# Mutations in a nanobody modelled against a Ferrimonas Hpt domain-containing protein

Target, the Hpt domain-containing protein from Ferrimonas: MAVILNETCIDNLAADAGEDLLGELITVFIDEMEHRQEQVREANVMGQYQELAHSIKGSALTFGADALAEIAKEIEHRSKDQDQEVTAKLPELELCLKQTREQYQNYLNKLP

Starting nanobody (VHH), numbered sequentially along the chain: QVQLVESGGGLVQAGGSLRLSCAASGISFSLIIMGWYRQAPGKERELVAGISITRDKEYYADSVKGRFTISRDNAKNTVYLQMNSLKPEDTAVYYCAAVDPDGAYKFYWGQGTQVTVSS

Co-folded model of the target and the binder:
């Protein structure tokens, strides 16, 4: 099962951005995921699911939110294929968004 | 595509001042963090100063606090680094960077501008 927060990816991001900027990047990511959760609740057509999932997947991969990236990848793929069963995956996406935000907030709170 | 153009580097005596500029072009509303990094010969690149545009918050490396000031002109998507009381240890290539959340938090880098501080 994919992890919610991949610390190796966070370490790589910190090495690239510098430790002083890492906390700000994580803050922006958390805010984006909150906004995406609202957008997912309001979405009702396949094109919206596809665009939202694509954006969530990209950000999640960068930050090491591997569980979120995996679900987003599946939703993006099913939406492209017009697979009506994708709507059954949306509650799982919303839950994973919430869990991801919580884990990254916990990580942020532990930064020096 | 996003392009970052630095200017204002040069040769200056210790104790002197320089003002670096970094103009961002080709952006689409999404740059939210801009910063200055430097790399001296034989050293790793380090963050010098950064600014969160959306949170209006400034970050400084300990080695430059009180001497350097980052600022921005939102209308021009430009950030500045005012460098005062320069020391030979500040000699480096200075790079502007910007982060684009809409591009999966891709970092954009400028070509660099040389700052040389003589004794």
């Amino acid at each position: 099962m994919a992890v919610i927060l991949n610390e190796t990816c966070i370490d790589n991001l910190a090495a690239d951005a510098g430790e002083d900027l890492l906390g700000e990047l994580i803050t922006v990511f958390i805010d984006e995921m909150e906004h995406r959760q609202e957008q997912v609740r309001e979405a009702n057509v396949m094109g919206q699911y596809q665009e939202l999932a694509h954006s969530i997947k990209g950000s999640a991969l960068t930050f090491g939110a591997d569980a979120l990236a995996e679900i987003a990848k599946e939703i993006e793929h099913r939406s492209k294929d017009q697979d009506q069963e994708v709507t059954a995956k949306l509650p799982e996406l919303e839950l994973c968004l919430k869990q991801t935000r919580e884990q990254y907030q916990n990580y942020l709170n532990k930064l020096p | 595509q996003v392009q970052l153009v630095e200017s204002g580097g040069g040769l200056v005596q210790a104790g002197g001042s320089l003002r670096l500029s970094c103009a961002a072009s080709g952006i689409s509303f999404s740059l939210i963090i801009m910063g200055w990094y430097r790399q001296a010969p034989g050293k790793e690149r380090e963050l010098v100063a950064g600014i969160s545009i959306t949170r209006d918050k400034e970050y400084y490396a300990d080695s430059v606090k009180g001497r350097f000031t980052i600022s921005r002109d939102n209308a021009k998507n430009t950030v500045y680094l005012q460098m005062n009381s320069l020391k030979p240890e500040d000699t480096a290539v200075y790079y502007c960077a910007a982060v684009d959340p809409d591009g999966a938090y891709k970092f954009y880098w400028g070509q660099g501008t040389q700052v040389t501080v003589s004794s």

All structures and outcomes described here were predicted by computation, and none was measured.

## p.Thr54Val + p.Arg55Ser + p.Pro101Arg

The first candidate, p.Thr54Val + p.Arg55Ser + p.Pro101Arg, was a better predicted binder than the starting design and became the incumbent. In CDR2, Arg55 had lain against the target's Thr27 and formed a salt bridge with its Glu24, whereas Ser55 offered Glu24 a hydrogen bond. Val54 grazed Glu24 and Val28. In CDR3, Pro101 had only brushed the target, but Arg101 rested against Val28 and Glu32. A long, positive side chain plausibly suited that partly acidic patch, although no mutation could be credited separately.

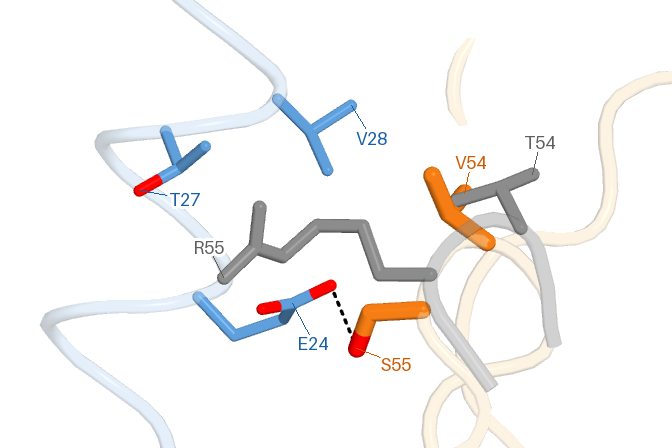
Mutations p.Arg55Ser and p.Thr54Val are shown with old side chains in gray, new ones in orange and target residues Glu24, Thr27 and Val28 in blue. Each close-up shows one of several predicted models, with close polar atoms joined by dashes; the description keeps to bonds found in a majority of the models.

## p.Ile32Ser

Predicted affinity decreased with p.Ile32Ser, and the incumbent stayed. This CDR1 position still met the target's Val28, but a small polar serine probably covered it less well than isoleucine. Elsewhere, binder Val54 settled against Val28, while Leu47 and Tyr59 lost contact with target Gly18 and Asp20, respectively.

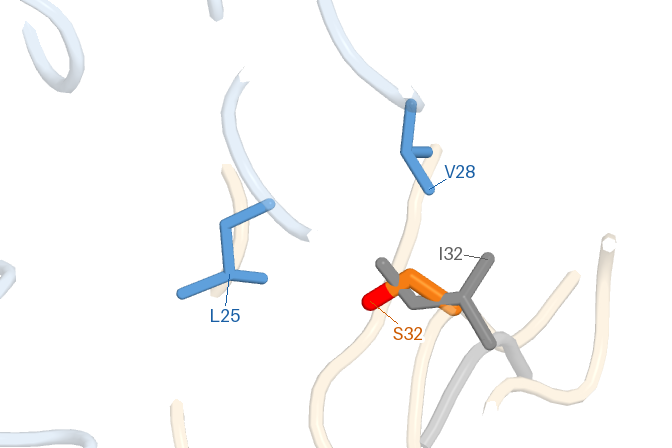
Mutation p.Ile32Ser is shown with target Leu25 and Val28.

## p.Val99Ile

The p.Val99Ile mutation was predicted to strengthen binding and was carried forward. Valine at this CDR3 position had only just reached the target's Leu25, whereas isoleucine sat firmly against it. The extra carbon probably filled a small gap between hydrophobic surfaces.

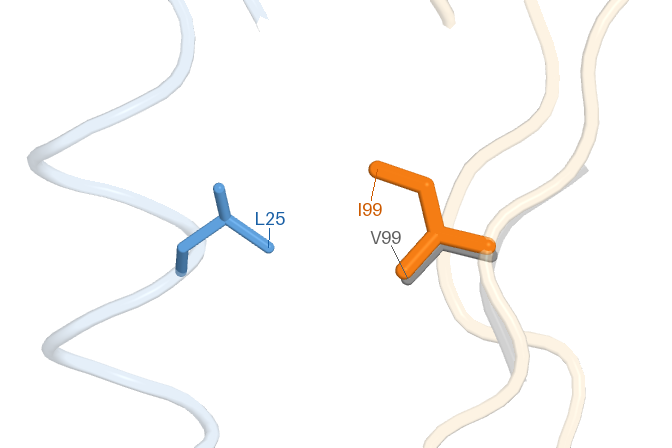
Mutation p.Val99Ile is shown beside target Leu25.

## p.Ile33Gly + p.Ala104Thr

The candidate p.Ile33Gly + p.Ala104Thr was far inferior by the score and was discarded. Glycine gave up the hold of CDR1 Ile33 on the target's Leu21 and Leu25. In CDR3, Ala104 had nestled against target Gly58 and hydrogen-bonded to Thr62 through its backbone, but the bulkier threonine merely skimmed Thr62. The nanobody adopted a different pose, to which either mutation could have contributed.

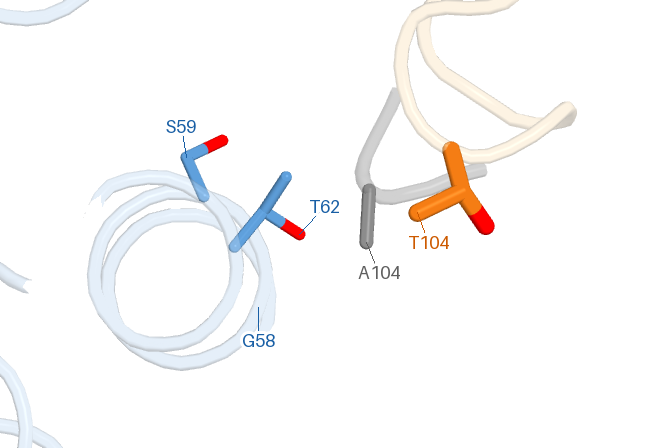
Mutation p.Ala104Thr is shown with target Gly58, Ser59 and Thr62.

## p.Ile99Tyr + p.Arg101Trp + p.Tyr105Trp

With p.Ile99Tyr + p.Arg101Trp + p.Tyr105Trp, predicted affinity decreased sharply, leaving the incumbent in place. The candidate could not be positioned reliably, so its contacts were unknown. The original Tyr105 had fitted among the target's Val28, Phe29, Ser59 and Phe63 and hydrogen-bonded to Glu32. Enlarging it together with positions 99 and 101 may have overcrowded CDR3.

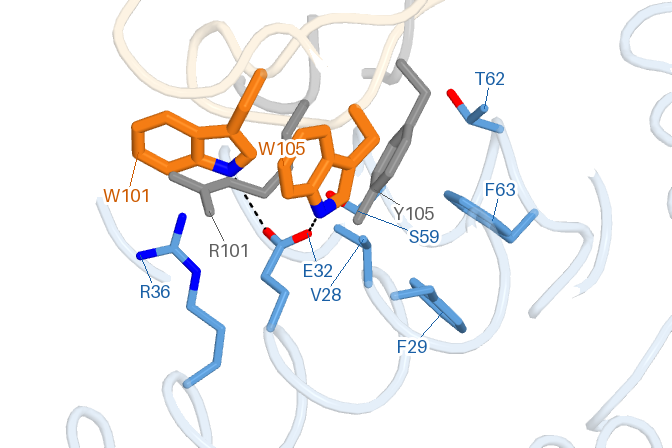
Mutations p.Tyr105Trp and p.Arg101Trp are shown with target residues including Val28, Phe29, Glu32 and Phe63.

## p.Arg101Met + p.Phe107Ile

Combining p.Arg101Met + p.Phe107Ile gave a much poorer predicted binder, which was not kept. Met101 lay against the target's Phe63 instead of Val28 and Glu32, and Ile107 met Asp16 instead of Ala17. Binder Tyr105 picked up target Leu13 and Asp16, while Ile99 and Ala104 lost their partners. CDR3 thus appeared to have been reseated, perhaps because uncharged methionine had little attraction to Glu32.

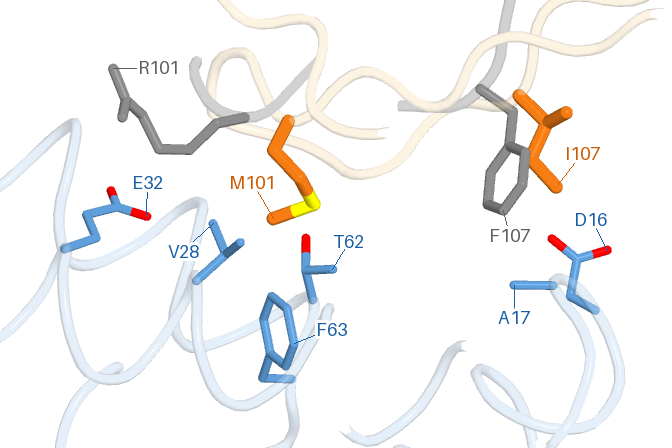
Mutations p.Arg101Met and p.Phe107Ile are shown with target residues including Asp16, Ala17, Glu32 and Phe63.

## p.Ser55Ala + p.Tyr59Arg

The CDR2 pair p.Ser55Ala + p.Tyr59Arg was predicted to weaken binding greatly, and the incumbent stood. Both original residues had hydrogen-bonded to the target's Glu24, and Tyr59 had also covered Asp20 and Leu21. In the shifted pose, Ala55 met Asp31 and Arg59 formed a salt bridge with Glu24. Binder Arg45 and Lys57 also found acidic partners, but Ile33 left target Leu21 and Leu25. Charge pairing apparently did not compensate for the lost hydrogen bonds and hydrophobic fit.

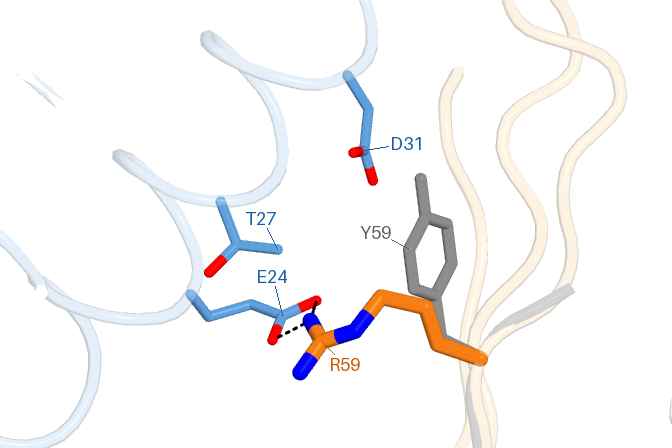
Mutation p.Tyr59Arg is shown with target Glu24, Thr27 and Asp31, the old binder laid onto the new pose.

## p.Arg101Asn + p.Ala104Leu + p.Tyr105His

Predicted affinity fell steeply for p.Arg101Asn + p.Ala104Leu + p.Tyr105His, which was set aside. As the pose moved, Asn101 hydrogen-bonded to the backbone of the target's Ser55 and Ser59, and Leu104 only grazed Thr62. His105 abandoned the tyrosine's site for target Cys9 and Leu13. Binder Tyr37 and Ile99 lost their packing against Ala17 and Leu25, and the new contacts seemed poor replacements.

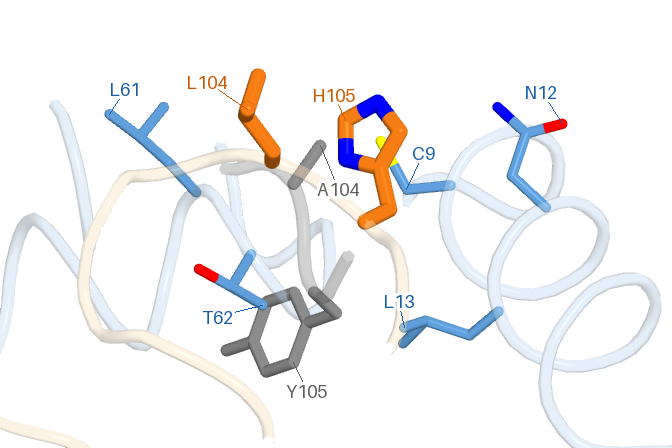
Mutations p.Tyr105His and p.Ala104Leu are shown with target residues including Cys9, Leu13 and Thr62, the old binder superposed on the new pose.

## p.Ser52Arg + p.Arg101His + p.Tyr105Trp

The candidate p.Ser52Arg + p.Arg101His + p.Tyr105Trp proved far inferior by the score and was dropped. Arg52 replaced a hydrogen bond to the target's Glu24 with a salt bridge, and His101 hydrogen-bonded to Glu32 but left Val28. Trp105 occupied roughly the tyrosine's site, without its Phe29 contact or Glu32 hydrogen bond. Binder Ile33, Ser55 and Ala104 also lost contacts, suggesting that the larger residues at 52 and 105 disturbed their surroundings.

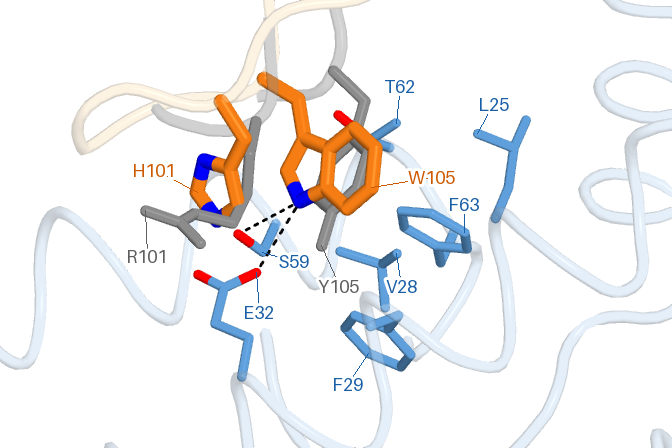
Mutations p.Tyr105Trp and p.Arg101His are shown with target residues including Val28, Phe29, Glu32 and Phe63.

## p.Ile53Leu

The p.Ile53Leu mutation left predicted affinity essentially unchanged, and the incumbent was retained. Neither side chain at this CDR2 position engaged the target consistently, so exchanging similar hydrophobic residues probably mattered little.

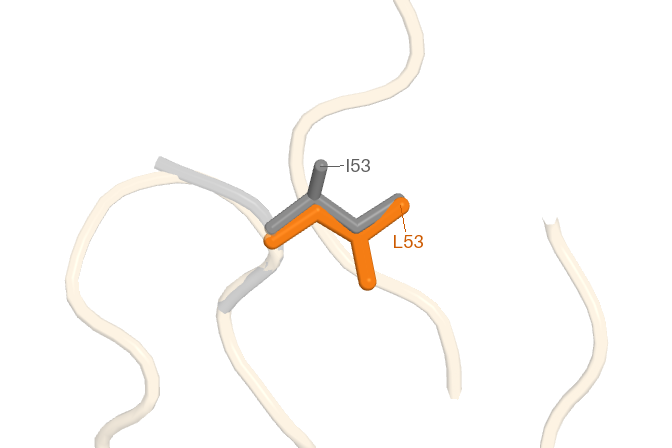
Mutation p.Ile53Leu is shown with no target residue close enough to be drawn.

## p.Arg101Pro + p.Ala104Gln + p.Tyr105Asp

A much poorer predicted binder resulted from p.Arg101Pro + p.Ala104Gln + p.Tyr105Asp, and it was not adopted. In a displaced pose, Pro101 touched the target's Thr62, while Gln104 and Asp105 found no lasting partners. Framework Tyr37 no longer leaned on target Ala17. A short, negative aspartate was probably ill suited to a site lined by phenylalanines and bordered by Glu32, although its effect was not isolated.

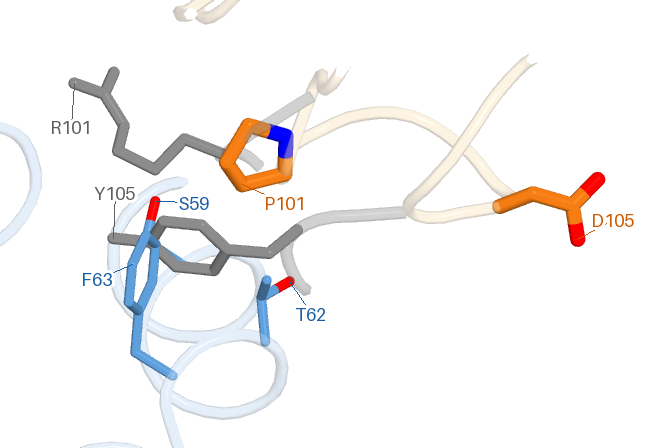
Mutations p.Tyr105Asp and p.Arg101Pro are shown with target Ser59, Thr62 and Phe63, the old binder laid onto the new pose.

## p.Tyr59Pro + p.Tyr105Leu

Together, p.Tyr59Pro + p.Tyr105Leu were predicted to weaken binding markedly, so the incumbent remained. Pro59 still met the target's Asp20 and Leu21, and Leu105 filled much of the old site, adding backbone hydrogen bonds to Ser59 and Thr62. However, the tyrosines' hydrogen bonds to Glu24 and Glu32 disappeared, the pose shifted, and binder Ala104 lost its bond to Thr62. Nonpolar contact alone seemed insufficient for this pair of positions.

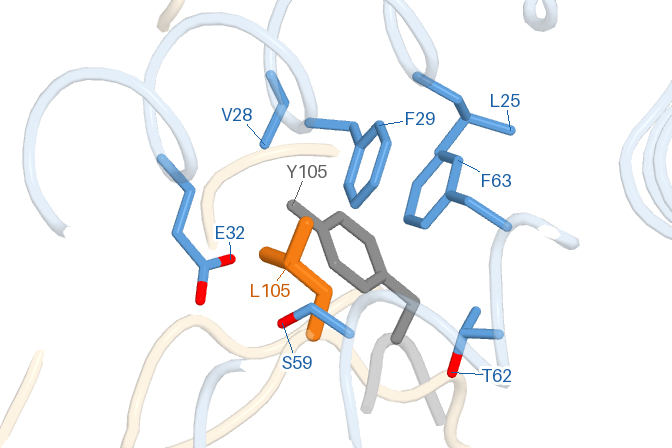
Mutation p.Tyr105Leu is shown with target residues including Val28, Phe29, Glu32 and Phe63.

## p.Ser52Asp + p.Asp102Arg + p.Tyr105Leu

For p.Ser52Asp + p.Asp102Arg + p.Tyr105Leu, predicted affinity decreased greatly, and the mutations were discarded. No dependable binding arrangement emerged. Judging from the incumbent, Asp52 would have faced the target's Glu24 and Arg102 its Arg36. Repulsion between like charges may therefore have compounded the removal of Tyr105.

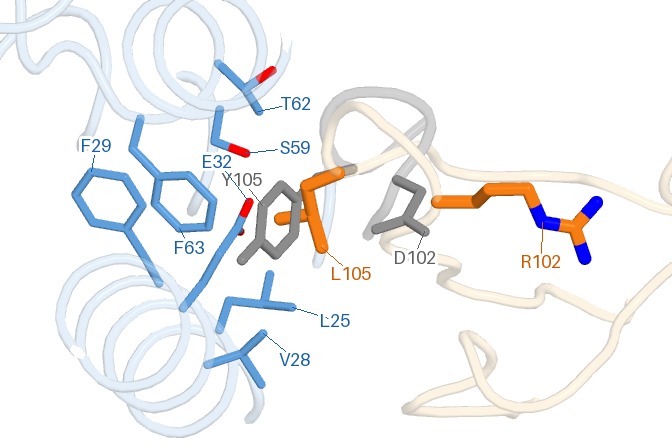
Mutations p.Tyr105Leu and p.Asp102Arg are shown with target residues including Val28, Phe29, Glu32 and Phe63.

## p.Ala104Ser + p.Tyr105Met

The adjacent mutations p.Ala104Ser + p.Tyr105Met made a far poorer predicted binder and were not kept. Its placement was too uncertain for contacts to be assigned. Serine added polarity where alanine had sat against the target's Gly58, and flexible methionine lacked both the ring and the hydroxyl of tyrosine. Either could have unsettled CDR3.

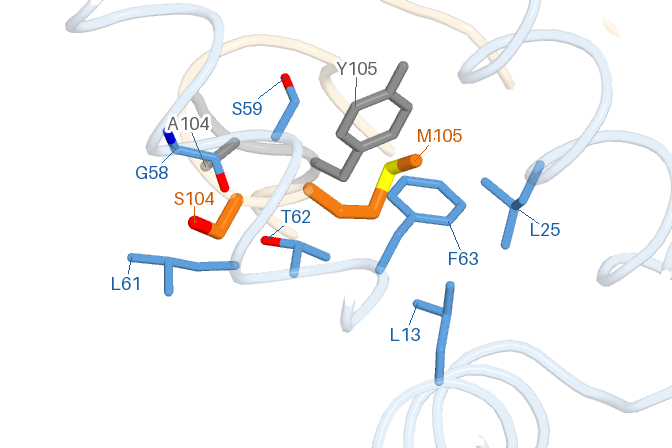
Mutations p.Tyr105Met and p.Ala104Ser are shown with target residues including Gly58, Ser59, Thr62 and Phe63, the variant laid onto the earlier design's pose.

## p.Ser28Ile + p.Phe107Ile

The candidate p.Ser28Ile + p.Phe107Ile was superior by the score and became the incumbent. CDR1 position 28 stayed clear of the target with either residue. In CDR3, Phe107 had touched the target's Ala17, whereas Ile107 reached Asp16 as well, and binder Ile33 gained contact with Glu24. The branched side chain may have fitted better, but an indirect effect of Ile28 could not be excluded. The result also suggested that the earlier loss with Ile107 had depended on the accompanying Met101.

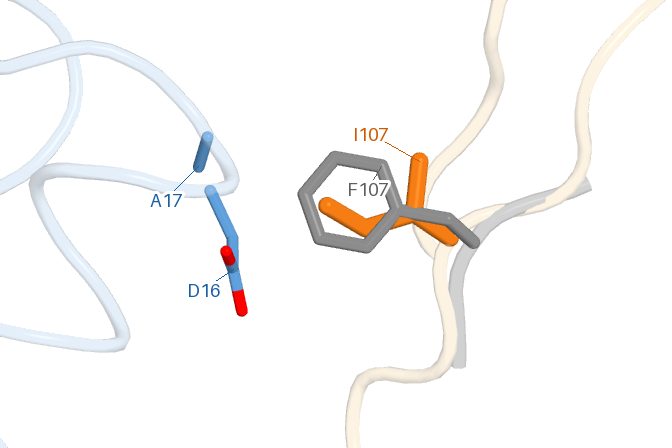
Mutation p.Phe107Ile is shown with target Asp16 and Ala17.

## p.Ile32Val + p.Ile107Ala

Predicted affinity decreased with p.Ile32Val + p.Ile107Ala, and both isoleucines were retained. Val32 still met the target's Val28, but Ala107 fell short of Asp16 and Ala17. Binder Arg101 also lost Val28, and Tyr105 lost Phe29. Trimming these side chains probably loosened the interface, though their shares could not be separated.

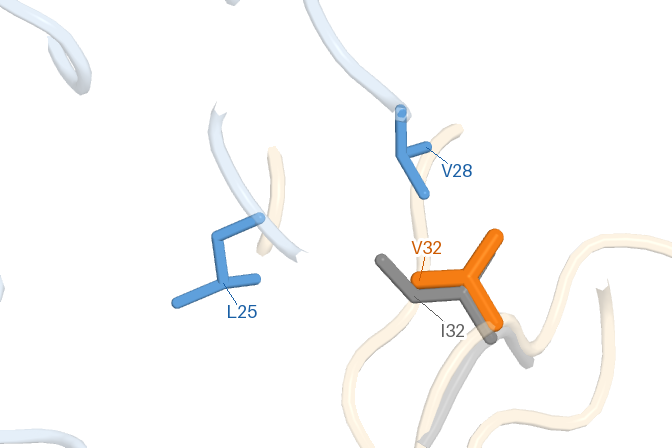
Mutation p.Ile32Val is shown with target Leu25 and Val28.

## p.Tyr59Arg + p.Tyr105Met

The p.Tyr59Arg + p.Tyr105Met candidate was far inferior by the score and did not displace the incumbent. Modelling yielded no trustworthy complex. The tyrosines had supplied rigid rings and hydrogen bonds to the target's Glu24 and Glu32, which the flexible replacements presumably could not reproduce.

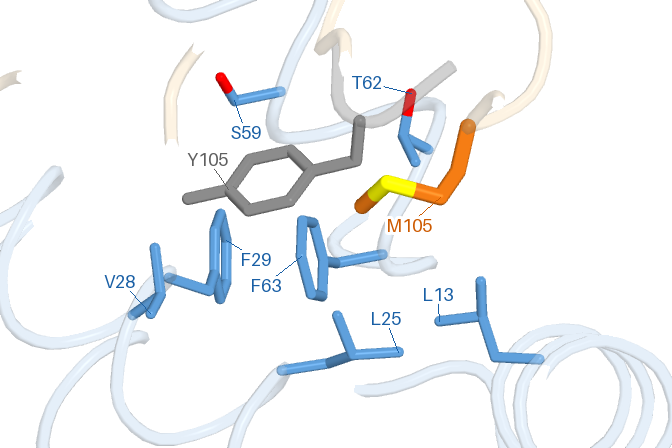
Mutation p.Tyr105Met is shown with target residues including Val28, Phe29, Ser59 and Phe63.

## p.Tyr59Lys + p.Ile99Val + p.Asp102Glu

Introducing p.Tyr59Lys + p.Ile99Val + p.Asp102Glu was predicted to weaken binding substantially, and the candidate was dropped. Glu102 gained a salt bridge with the target's Arg36, and Val99 kept contact with Leu25. Lys59, however, only brushed Asp20, relinquishing Leu21 and Glu24, and binder Ser55 also lost its Glu24 hydrogen bond. These losses probably outweighed the new charge pair.

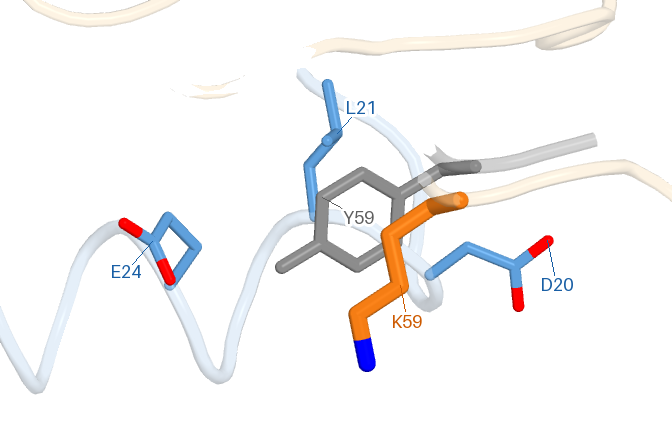
Mutation p.Tyr59Lys is shown with target Asp20, Leu21 and Glu24.

## p.Tyr59Phe

On its own, p.Tyr59Phe produced a much poorer predicted binder, and the tyrosine was kept. The ring still lay against the target's Asp20 and Leu21, but without a hydroxyl it could not hydrogen-bond to Glu24. Binder Ile107 also lost Asp16, while Tyr105 gained a hydrogen bond to the backbone of target Val28. Because only the hydroxyl had been removed, this candidate gave the clearest evidence that its bond mattered, consistent with every other replacement of Tyr59.

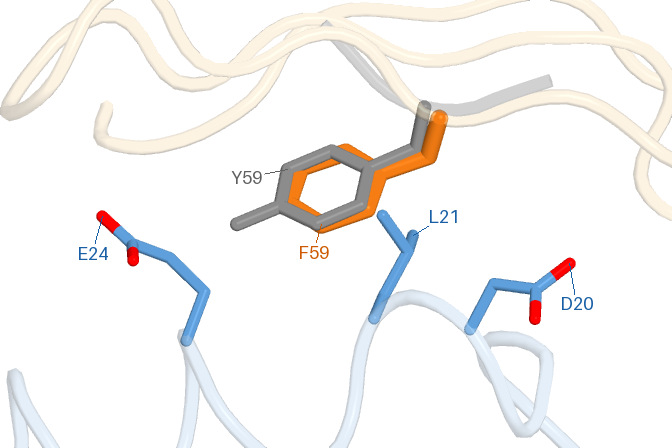
Mutation p.Tyr59Phe is shown with target Asp20, Leu21 and Glu24.

## The resulting design and what the predictions favored

The best design carried p.Ser28Ile + p.Thr54Val + p.Arg55Ser + p.Val99Ile + p.Pro101Arg + p.Phe107Ile. It was a far better predicted binder than the starting nanobody, with a confidently modelled interface.

Final nanobody: QVQLVESGGGLVQAGGSLRLSCAASGIIFSLIIMGWYRQAPGKERELVAGISIVSDKEYYADSVKGRFTISRDNAKNTVYLQMNSLKPEDTAVYYCAAIDRDGAYKIYWGQGTQVTVSS

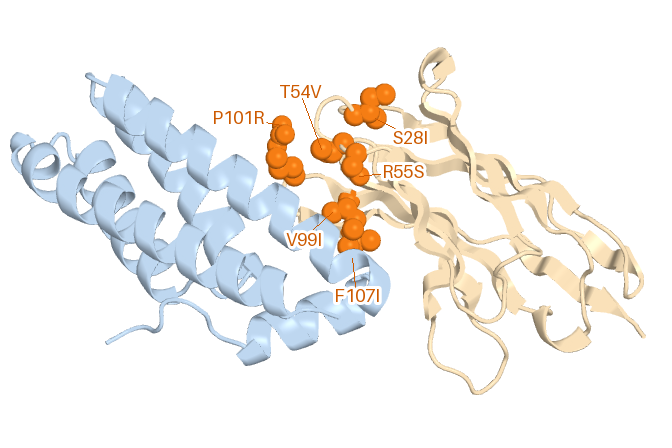
The final complex is shown with the target in pale blue, the binder in pale orange and the side chains that differ from the start as orange spheres.

The predictions favored well-fitted hydrophobic side chains along the target's helical surface: Ile32 against Val28, Ile33 against Leu21 and Leu25, Ile99 against Leu25, and Ile107 against Asp16 and Ala17. Framework Tyr37 and Leu47 added support at target Ala17 and Leu21. Around the target's Glu24, they favored neutral hydroxyl donors, namely Ser52, Ser55 and especially Tyr59.

In CDR3, the preferred combination was a long, positive Arg101 beside target Val28 and Glu32, a small Ala104 against Gly58 and Thr62, and Tyr105 with its ring near Phe29 and Phe63 and its hydroxyl available to Glu32. Every candidate that replaced one of these fared far worse in prediction, although each carried more than one mutation.

The predictions disfavored removing either of the tyrosines at 59 and 105, shrinking the interface isoleucines, crowding CDR3, or placing like charges opposite each other. Added salt bridges did not rescue any candidate that had lost the surrounding packing and hydrogen bonds.